# A nanobody on the helical face of a Fis family regulator

The binder, a nanobody, covered a largely helical surface of a Fis family transcriptional regulator from Paraburkholderia, where nonpolar side chains lay among charged and polar ones. Nothing here was measured: all structures and effects were predicted.

Target sequence: MLRKKFSPPTPLPHRSARLRAIDQSPLPKEELLRLALRYHFALRWLDSDDGQLEHFVLLAQHFMIARSLCRLGCQQIPETTLADADAAISAWTNKGIQTGVFRVDRAAFDAIQAFLLAHDEQLRTASRAAVSVALADLAEMRQKAVENNAQPHSPLPAKMPEISAAGRS

Starting binder: QVKLQESGGGLVQPGESLTLSCAVSVRLDGILNVGWYRQAPGKQREMVASIGFFGGTDYLDSVKGRFTVSRDNTKNTVKLQMNSLKPEDTAIYYCNAVVVGDYSIYNYWGQGTQVTVSS

Residues are numbered sequentially along each chain, without an antibody numbering scheme. Every mutation was in the binder's recognition loops, CDR1 to CDR3.

## CDR1 and the target's arginines

Carrying glutamate in place of Asp29 and serine in place of Gly52, the binder was predicted to bind worse than the starting design. Asp29 had formed a salt bridge with the target's Arg71, while Gly52 had grazed its Asp86 and Ser90. No reliable pose emerged, so contacts could not explain the loss.

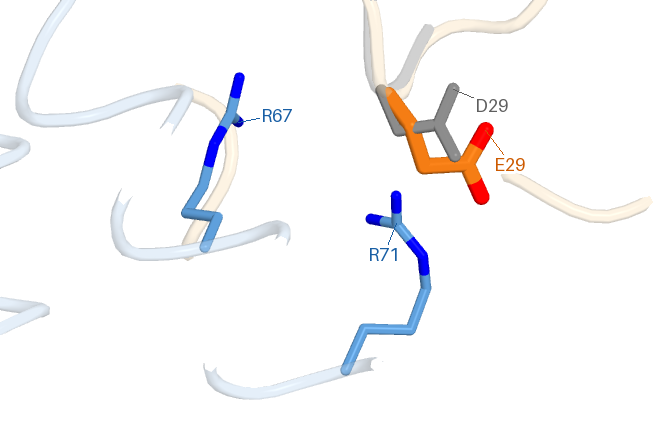
Glutamate in place of Asp29 near the target's Arg67 and Arg71, with the old side chain gray, the new one orange and target residues blue. Throughout, dashed lines are the polar contacts of just the one model drawn; some don't hold up in repeat predictions, and the text doesn't count them.

The computed effect of glutamate in place of Asp29, arginine in place of Leu32 and proline in place of Gly101 was negative. Again the binder's position was uncertain. Leu32 had rested on the target's Ala60, plausibly a poor setting for a charge.

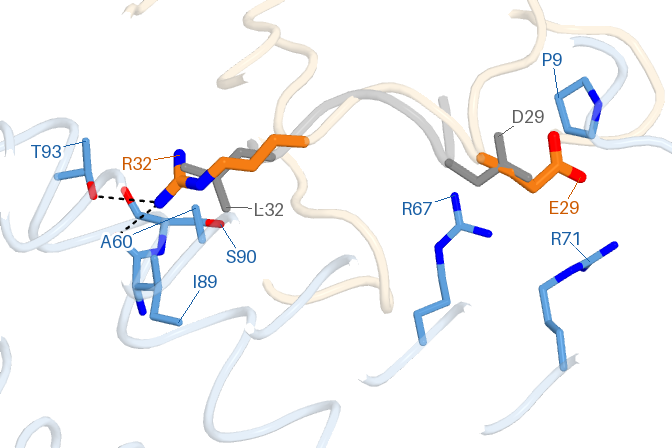
Arginine in place of Leu32 and glutamate in place of Asp29, with the target's Ala60, Arg67, Arg71 and Ile89.

## CDR3 between the helices

Leucine in place of Val99, glutamate in place of Asp102 and glutamine in place of Asn107 raised predicted affinity greatly. Leu99 kept the contact with the target's Ala145, and the longer Gln107 lay against its Ile97, previously only brushed. Glu102 still touched the target's Arg142, but exchanged that salt bridge for a backbone hydrogen bond to its Gln61. Closer packing may have helped, though no mutation was tested alone. All three were carried forward.

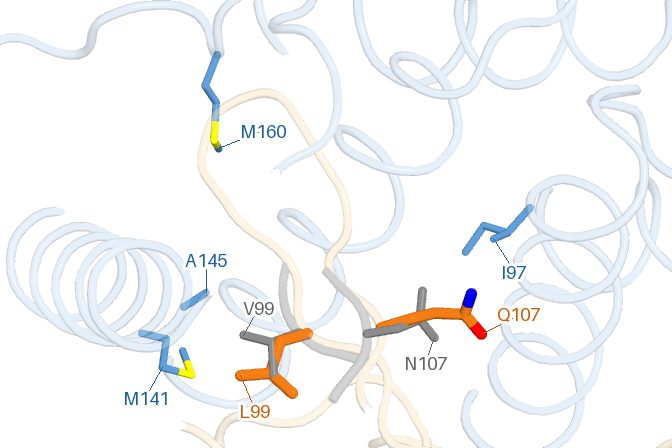
Glutamine in place of Asn107 and leucine in place of Val99, with the target's Ile97, Met141 and Ala145.

The binder with asparagine in place of Gly52 and tryptophan in place of Tyr106 was expected to bind far less avidly than the best design so far. Asn52 pressed on the target's Asp86, and Trp106 traded its Pro152 for Ala150. The binder shifted, losing hydrogen bonds to the target's Asp86 and Ser90, perhaps because position 52 had little room for a side chain.

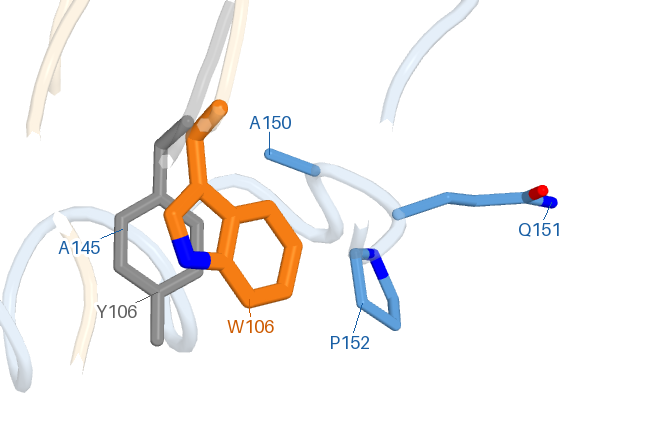
Tryptophan in place of Tyr106 near the target's Ala145, Ala150 and Pro152, with the old binder laid onto the new pose.

With aspartate in place of Gly101 and asparagine in place of Tyr103, modelled binding was worse than for the best design so far. Position 103 remained marginal, while Asp101 added a salt bridge to the target's Arg142. The pose moved, however, giving up links to the target's Arg71, Ser90 and Phe63, which may have outweighed the new ion pair.

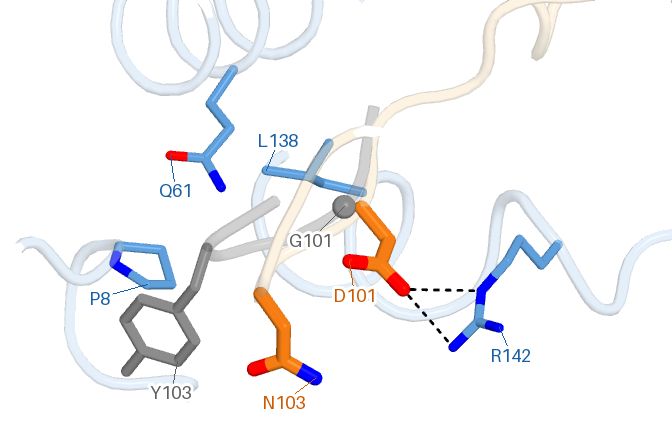
Aspartate in place of Gly101 and asparagine in place of Tyr103 near the target's Gln61 and Arg142, with the old binder laid onto the new pose.

## CDR2 beside the target's Asp86

The predicted effect of valine in place of Phe53 and threonine in place of Ser104 was positive. Valine kept the ring's contacts with the target's Phe63, Met64 and Arg67 and the backbone bond to Asp86; Thr104 remained peripheral. Nearby, the binder's Leu32 gained the target's Met64, and its Phe54 gained Cys70, suggesting that a smaller side chain let the loops settle. Both mutations were kept.

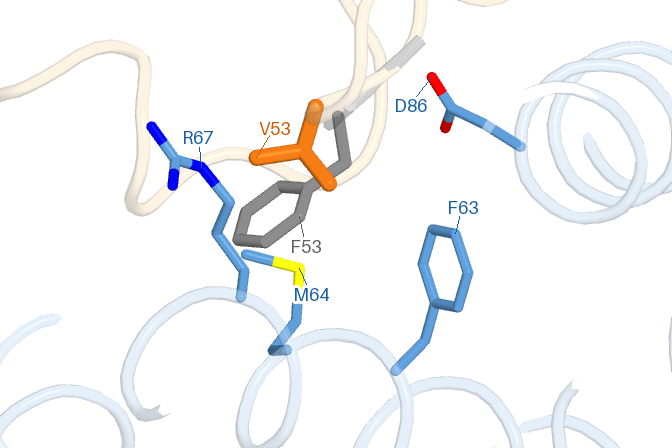
Valine in place of Phe53, with the target's Phe63, Met64, Arg67 and Asp86.

Serine in place of Asp29, phenylalanine in place of Gly52 and glutamate in place of Gly56 sharply lowered computed affinity. Ser29 made a backbone bond to the target's Arg67, and Phe52 spread over its Ala87, Ser90 and Ala91, but the binder shifted and position 56 lost its backbone bond to Asp86. Crowding at position 52 and repulsion between Glu56 and that aspartate were both plausible causes.

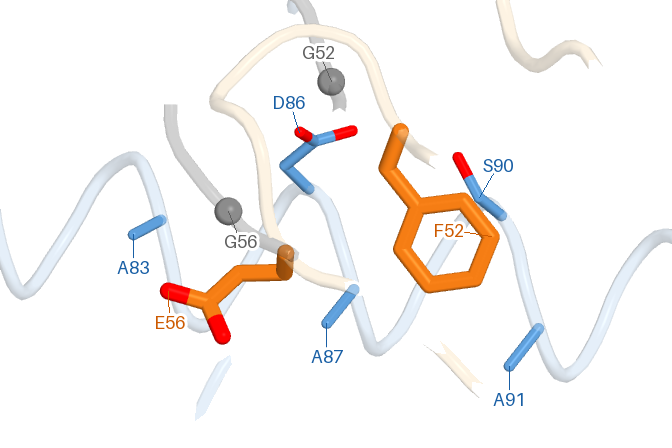
Phenylalanine in place of Gly52 and glutamate in place of Gly56, with the target's Asp86, Ala87 and Ser90.

## The rim of the interface

The binder with isoleucine in place of Asp58 and glutamate in place of Tyr108 was expected to bind about as avidly as the best design so far, which was retained. Ile58 extended its contact from the target's Ala91 to Ala87 and Ser90. Glu108 lost the tyrosine's hydrogen bond to the backbone of the target's Ala145 and its packing on Asn148. The changes may have cancelled, or both mattered little.

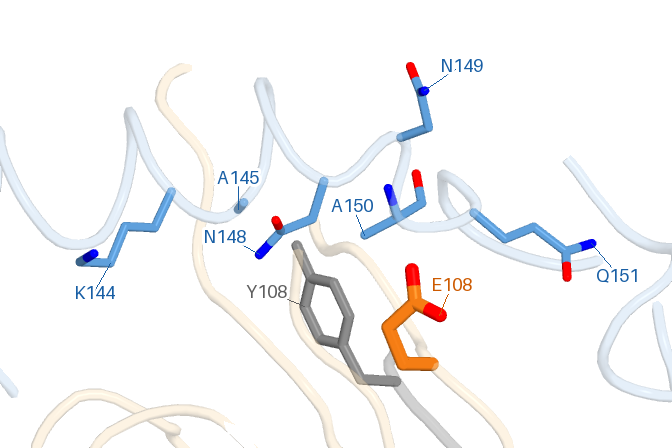
Glutamate in place of Tyr108, with the target's Ala145, Asn148 and Asn149.

Carrying histidine in place of both Gly55 and Tyr108, the binder was predicted to bind much like the best design so far, and was set aside. His55 preserved the backbone bond to the target's Asp86, an interaction needing no particular side chain. His108, a hydrogen-bond donor like tyrosine, still bonded to the target's Ala145 backbone.

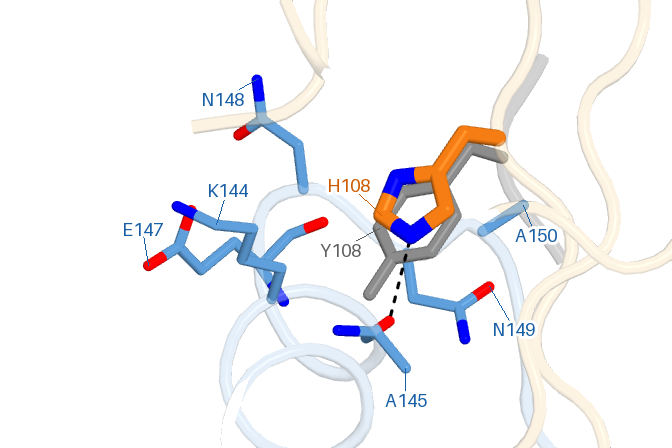
Histidine in place of Tyr108, with the target's Ala145, Glu147 and Asn148.

The modelled effect of arginine in place of Asp29, serine in place of Asn33 and valine in place of Asp58 was negative. Val58 added contact with the target's Ala87, but Ser33 lost the hydrogen bonds to its Ser90 and Asn94, and the pose moved. Arg29, where aspartate had made little contact, now lay against the target's Arg67, so like charges may have contributed.

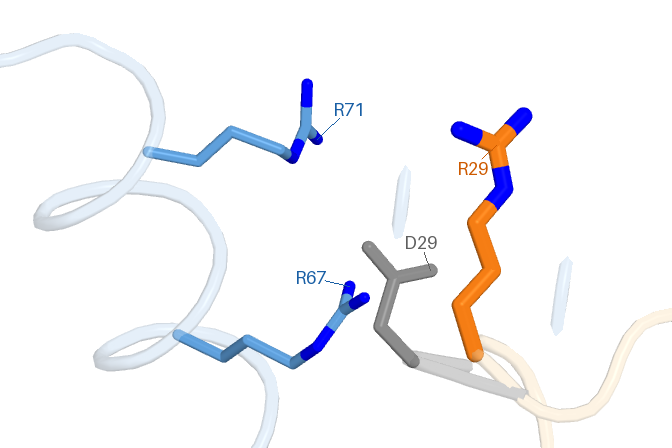
Arginine in place of Asp29, with the target's Arg67 and Arg71.

Glutamate in place of Asp29 and alanine in place of Tyr106 left predicted affinity about unchanged and were not kept. Glu29 reached the target's Arg67, and even alanine still touched its Ala145. The ring at position 106 thus seemed dispensable, and glutamate at 29 tolerable in this setting.

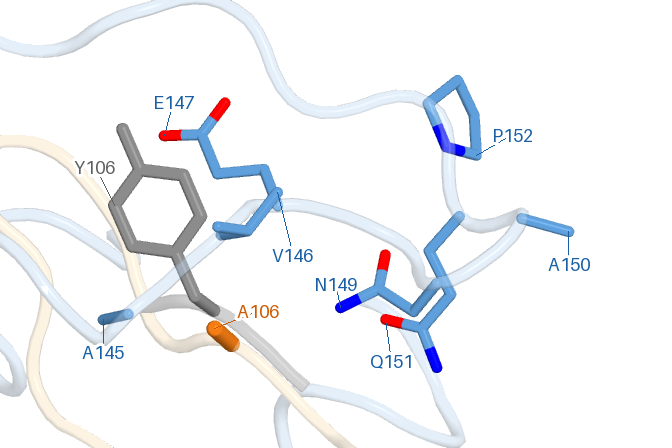
Alanine in place of Tyr106, with the target's Ala145, Asn149 and Pro152.

## The central helices and their margins

The binder with tyrosine in place of Leu32, phenylalanine in place of Val53 and phenylalanine in place of Val100 was expected to bind far less avidly than the best design so far. Tyr32 added a hydrogen bond to the target's Asp86, but position 53 lost the target's Phe63, and position 100 left its Gln61 for Val57 and Met64. The pose shifted, suggesting that three rings overfilled a space suited to aliphatic side chains.

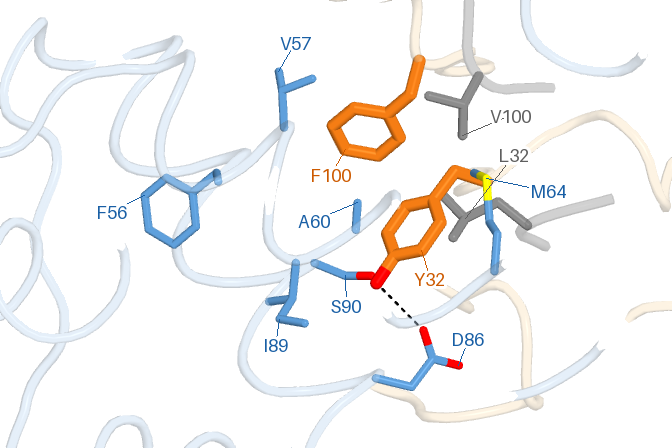
Tyrosine in place of Leu32 and phenylalanine in place of Val100, with the target's Val57, Ala60, Met64 and Asp86.

With valine in place of Asn33 and serine in place of Thr104, computed binding resembled that of the best design so far, which stood. Val33 gave up hydrogen bonds to the target's Ser90 and Asn94, but leaned on its Ser90 and Thr93, possibly in compensation. Position 104 remained marginal, hinting that the earlier gain owed more to Val53.

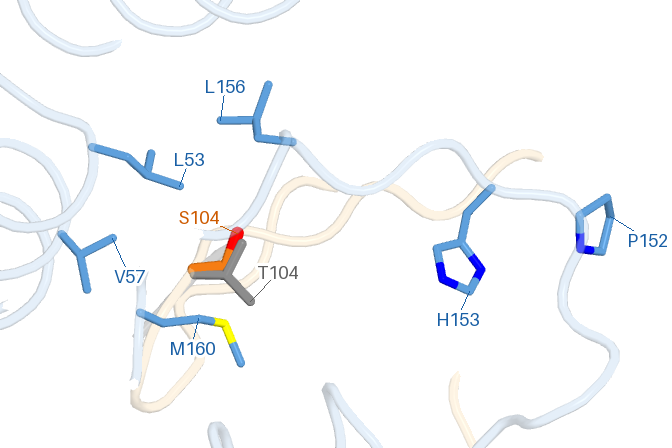
Serine in place of Thr104, with the target's Leu53, Val57 and Met160.

The predicted effect of valine in place of Asn33 and aspartate in place of Tyr103 was neutral, and neither was adopted. Valine again substituted packing for hydrogen bonds. Position 103 only skimmed the target's Leu53 and Val57 with either side chain, which may explain its tolerance of a charge.

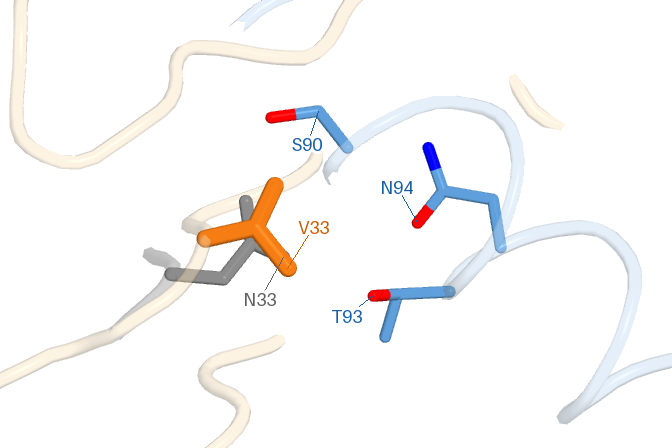
Valine in place of Asn33, with the target's Ser90, Thr93 and Asn94.

Arginine in place of Gly56 and threonine in place of Glu102 kept modelled affinity about level and were not retained. Arg56 lay on the target's Asp86 and Ala87, keeping the backbone bond without forming a salt bridge. Thr102 lost the target's Arg142 but held the backbone bond to its Gln61, so a negative charge there seemed unnecessary.

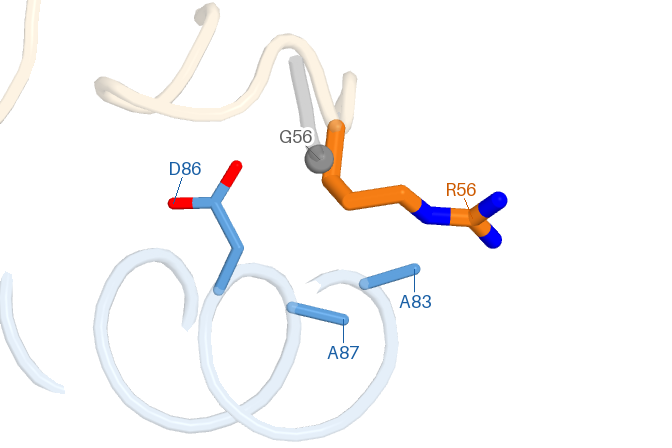
Arginine in place of Gly56, with the target's Ala83, Asp86 and Ala87.

The binder with isoleucine in place of Leu32, asparagine in place of Val98 and glutamate in place of Tyr106 was expected to bind much less avidly than the best design so far. Glu106 still touched the target's Ala145, but Ile32 lost its Ile89, and Asn98 traded packing on Thr93 for a hydrogen bond to Asn94. The binder shifted, perhaps because its central nonpolar fit had loosened.

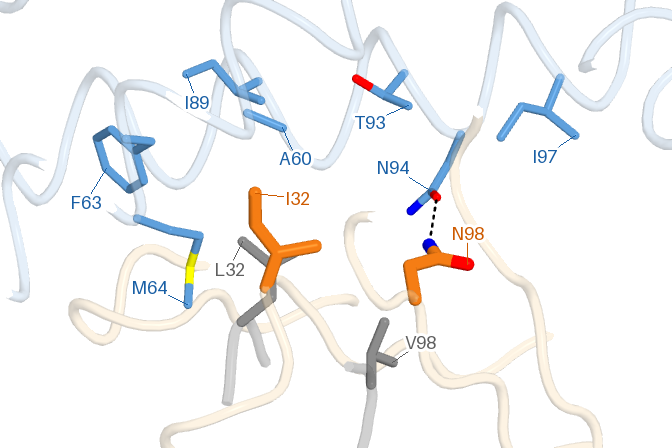
Isoleucine in place of Leu32 and asparagine in place of Val98, with the target's Ile89, Thr93 and Asn94.

Carrying alanine in place of Phe54 and threonine in place of Gly56, the binder was predicted to bind better than the best design so far. Ala54 surrendered contacts with the target's Phe63, Arg67, Cys70 and Leu82, yet kept the backbone bond to Asp86. Thr56 added hydrogen bonds to that aspartate and the target's Ala83 backbone, while the binder's Val53 gained a backbone bond to Arg67. A closer polar fit may have outweighed the lost ring. Both mutations were kept.

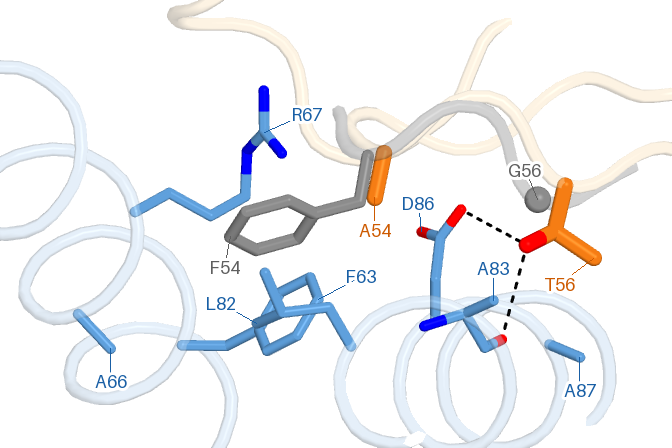
Alanine in place of Phe54 and threonine in place of Gly56, with the target's Phe63, Arg67, Ala83 and Asp86.

## What the surface asked of a binder

That design was the overall best, with a confidently modelled interface and predicted binding far better than at the start. It carried the mutations to Val53, Ala54, Thr56, Leu99, Glu102, Thr104 and Gln107.

Final binder: QVKLQESGGGLVQPGESLTLSCAVSVRLDGILNVGWYRQAPGKQREMVASIGVAGTTDYLDSVKGRFTVSRDNTKNTVKLQMNSLKPEDTAIYYCNAVLVGEYTIYQYWGQGTQVTVSS

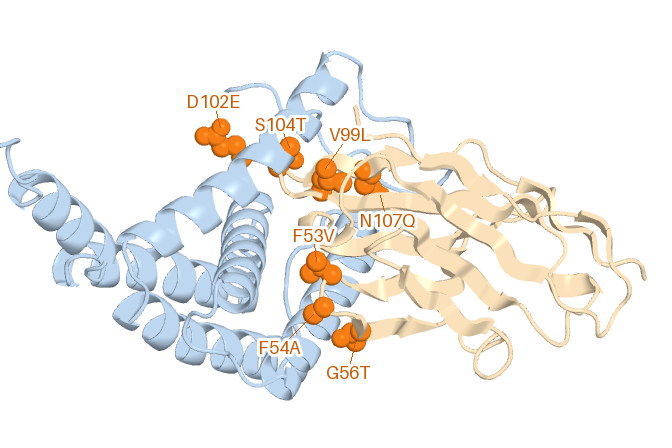
The final complex, with the target pale blue, the binder pale orange and side chains that differ from the start as orange spheres.

The predictions favored a CDR2 backbone, at positions 53 to 56, hydrogen-bonded to the target's Asp86, with compact side chains at 53 and 54 and a hydroxyl at 56. They favored aliphatic packing by the binder's Leu32, Val53, Val98 and Val100 on the helices bearing the target's Ala60, Phe63, Ile89 and Thr93. In CDR3, the preferred designs placed Leu99 on the target's Met141 and Ala145, Gln107 on its Ile97, and backbone bonds on its Gln61. Binder positions 55, 58, 102 to 104, 106 and 108 tolerated some change, and 33 accepted asparagine or valine.

Because mutations came in groups, the cautions are inferences. The predictions disfavored replacing the binder's Gly52, Gly101 or Leu32, crowding the center with rings, putting a polar group at 98, and setting like charges beside the target's Asp86 or Arg67. New contacts did not rescue designs whose pose had shifted.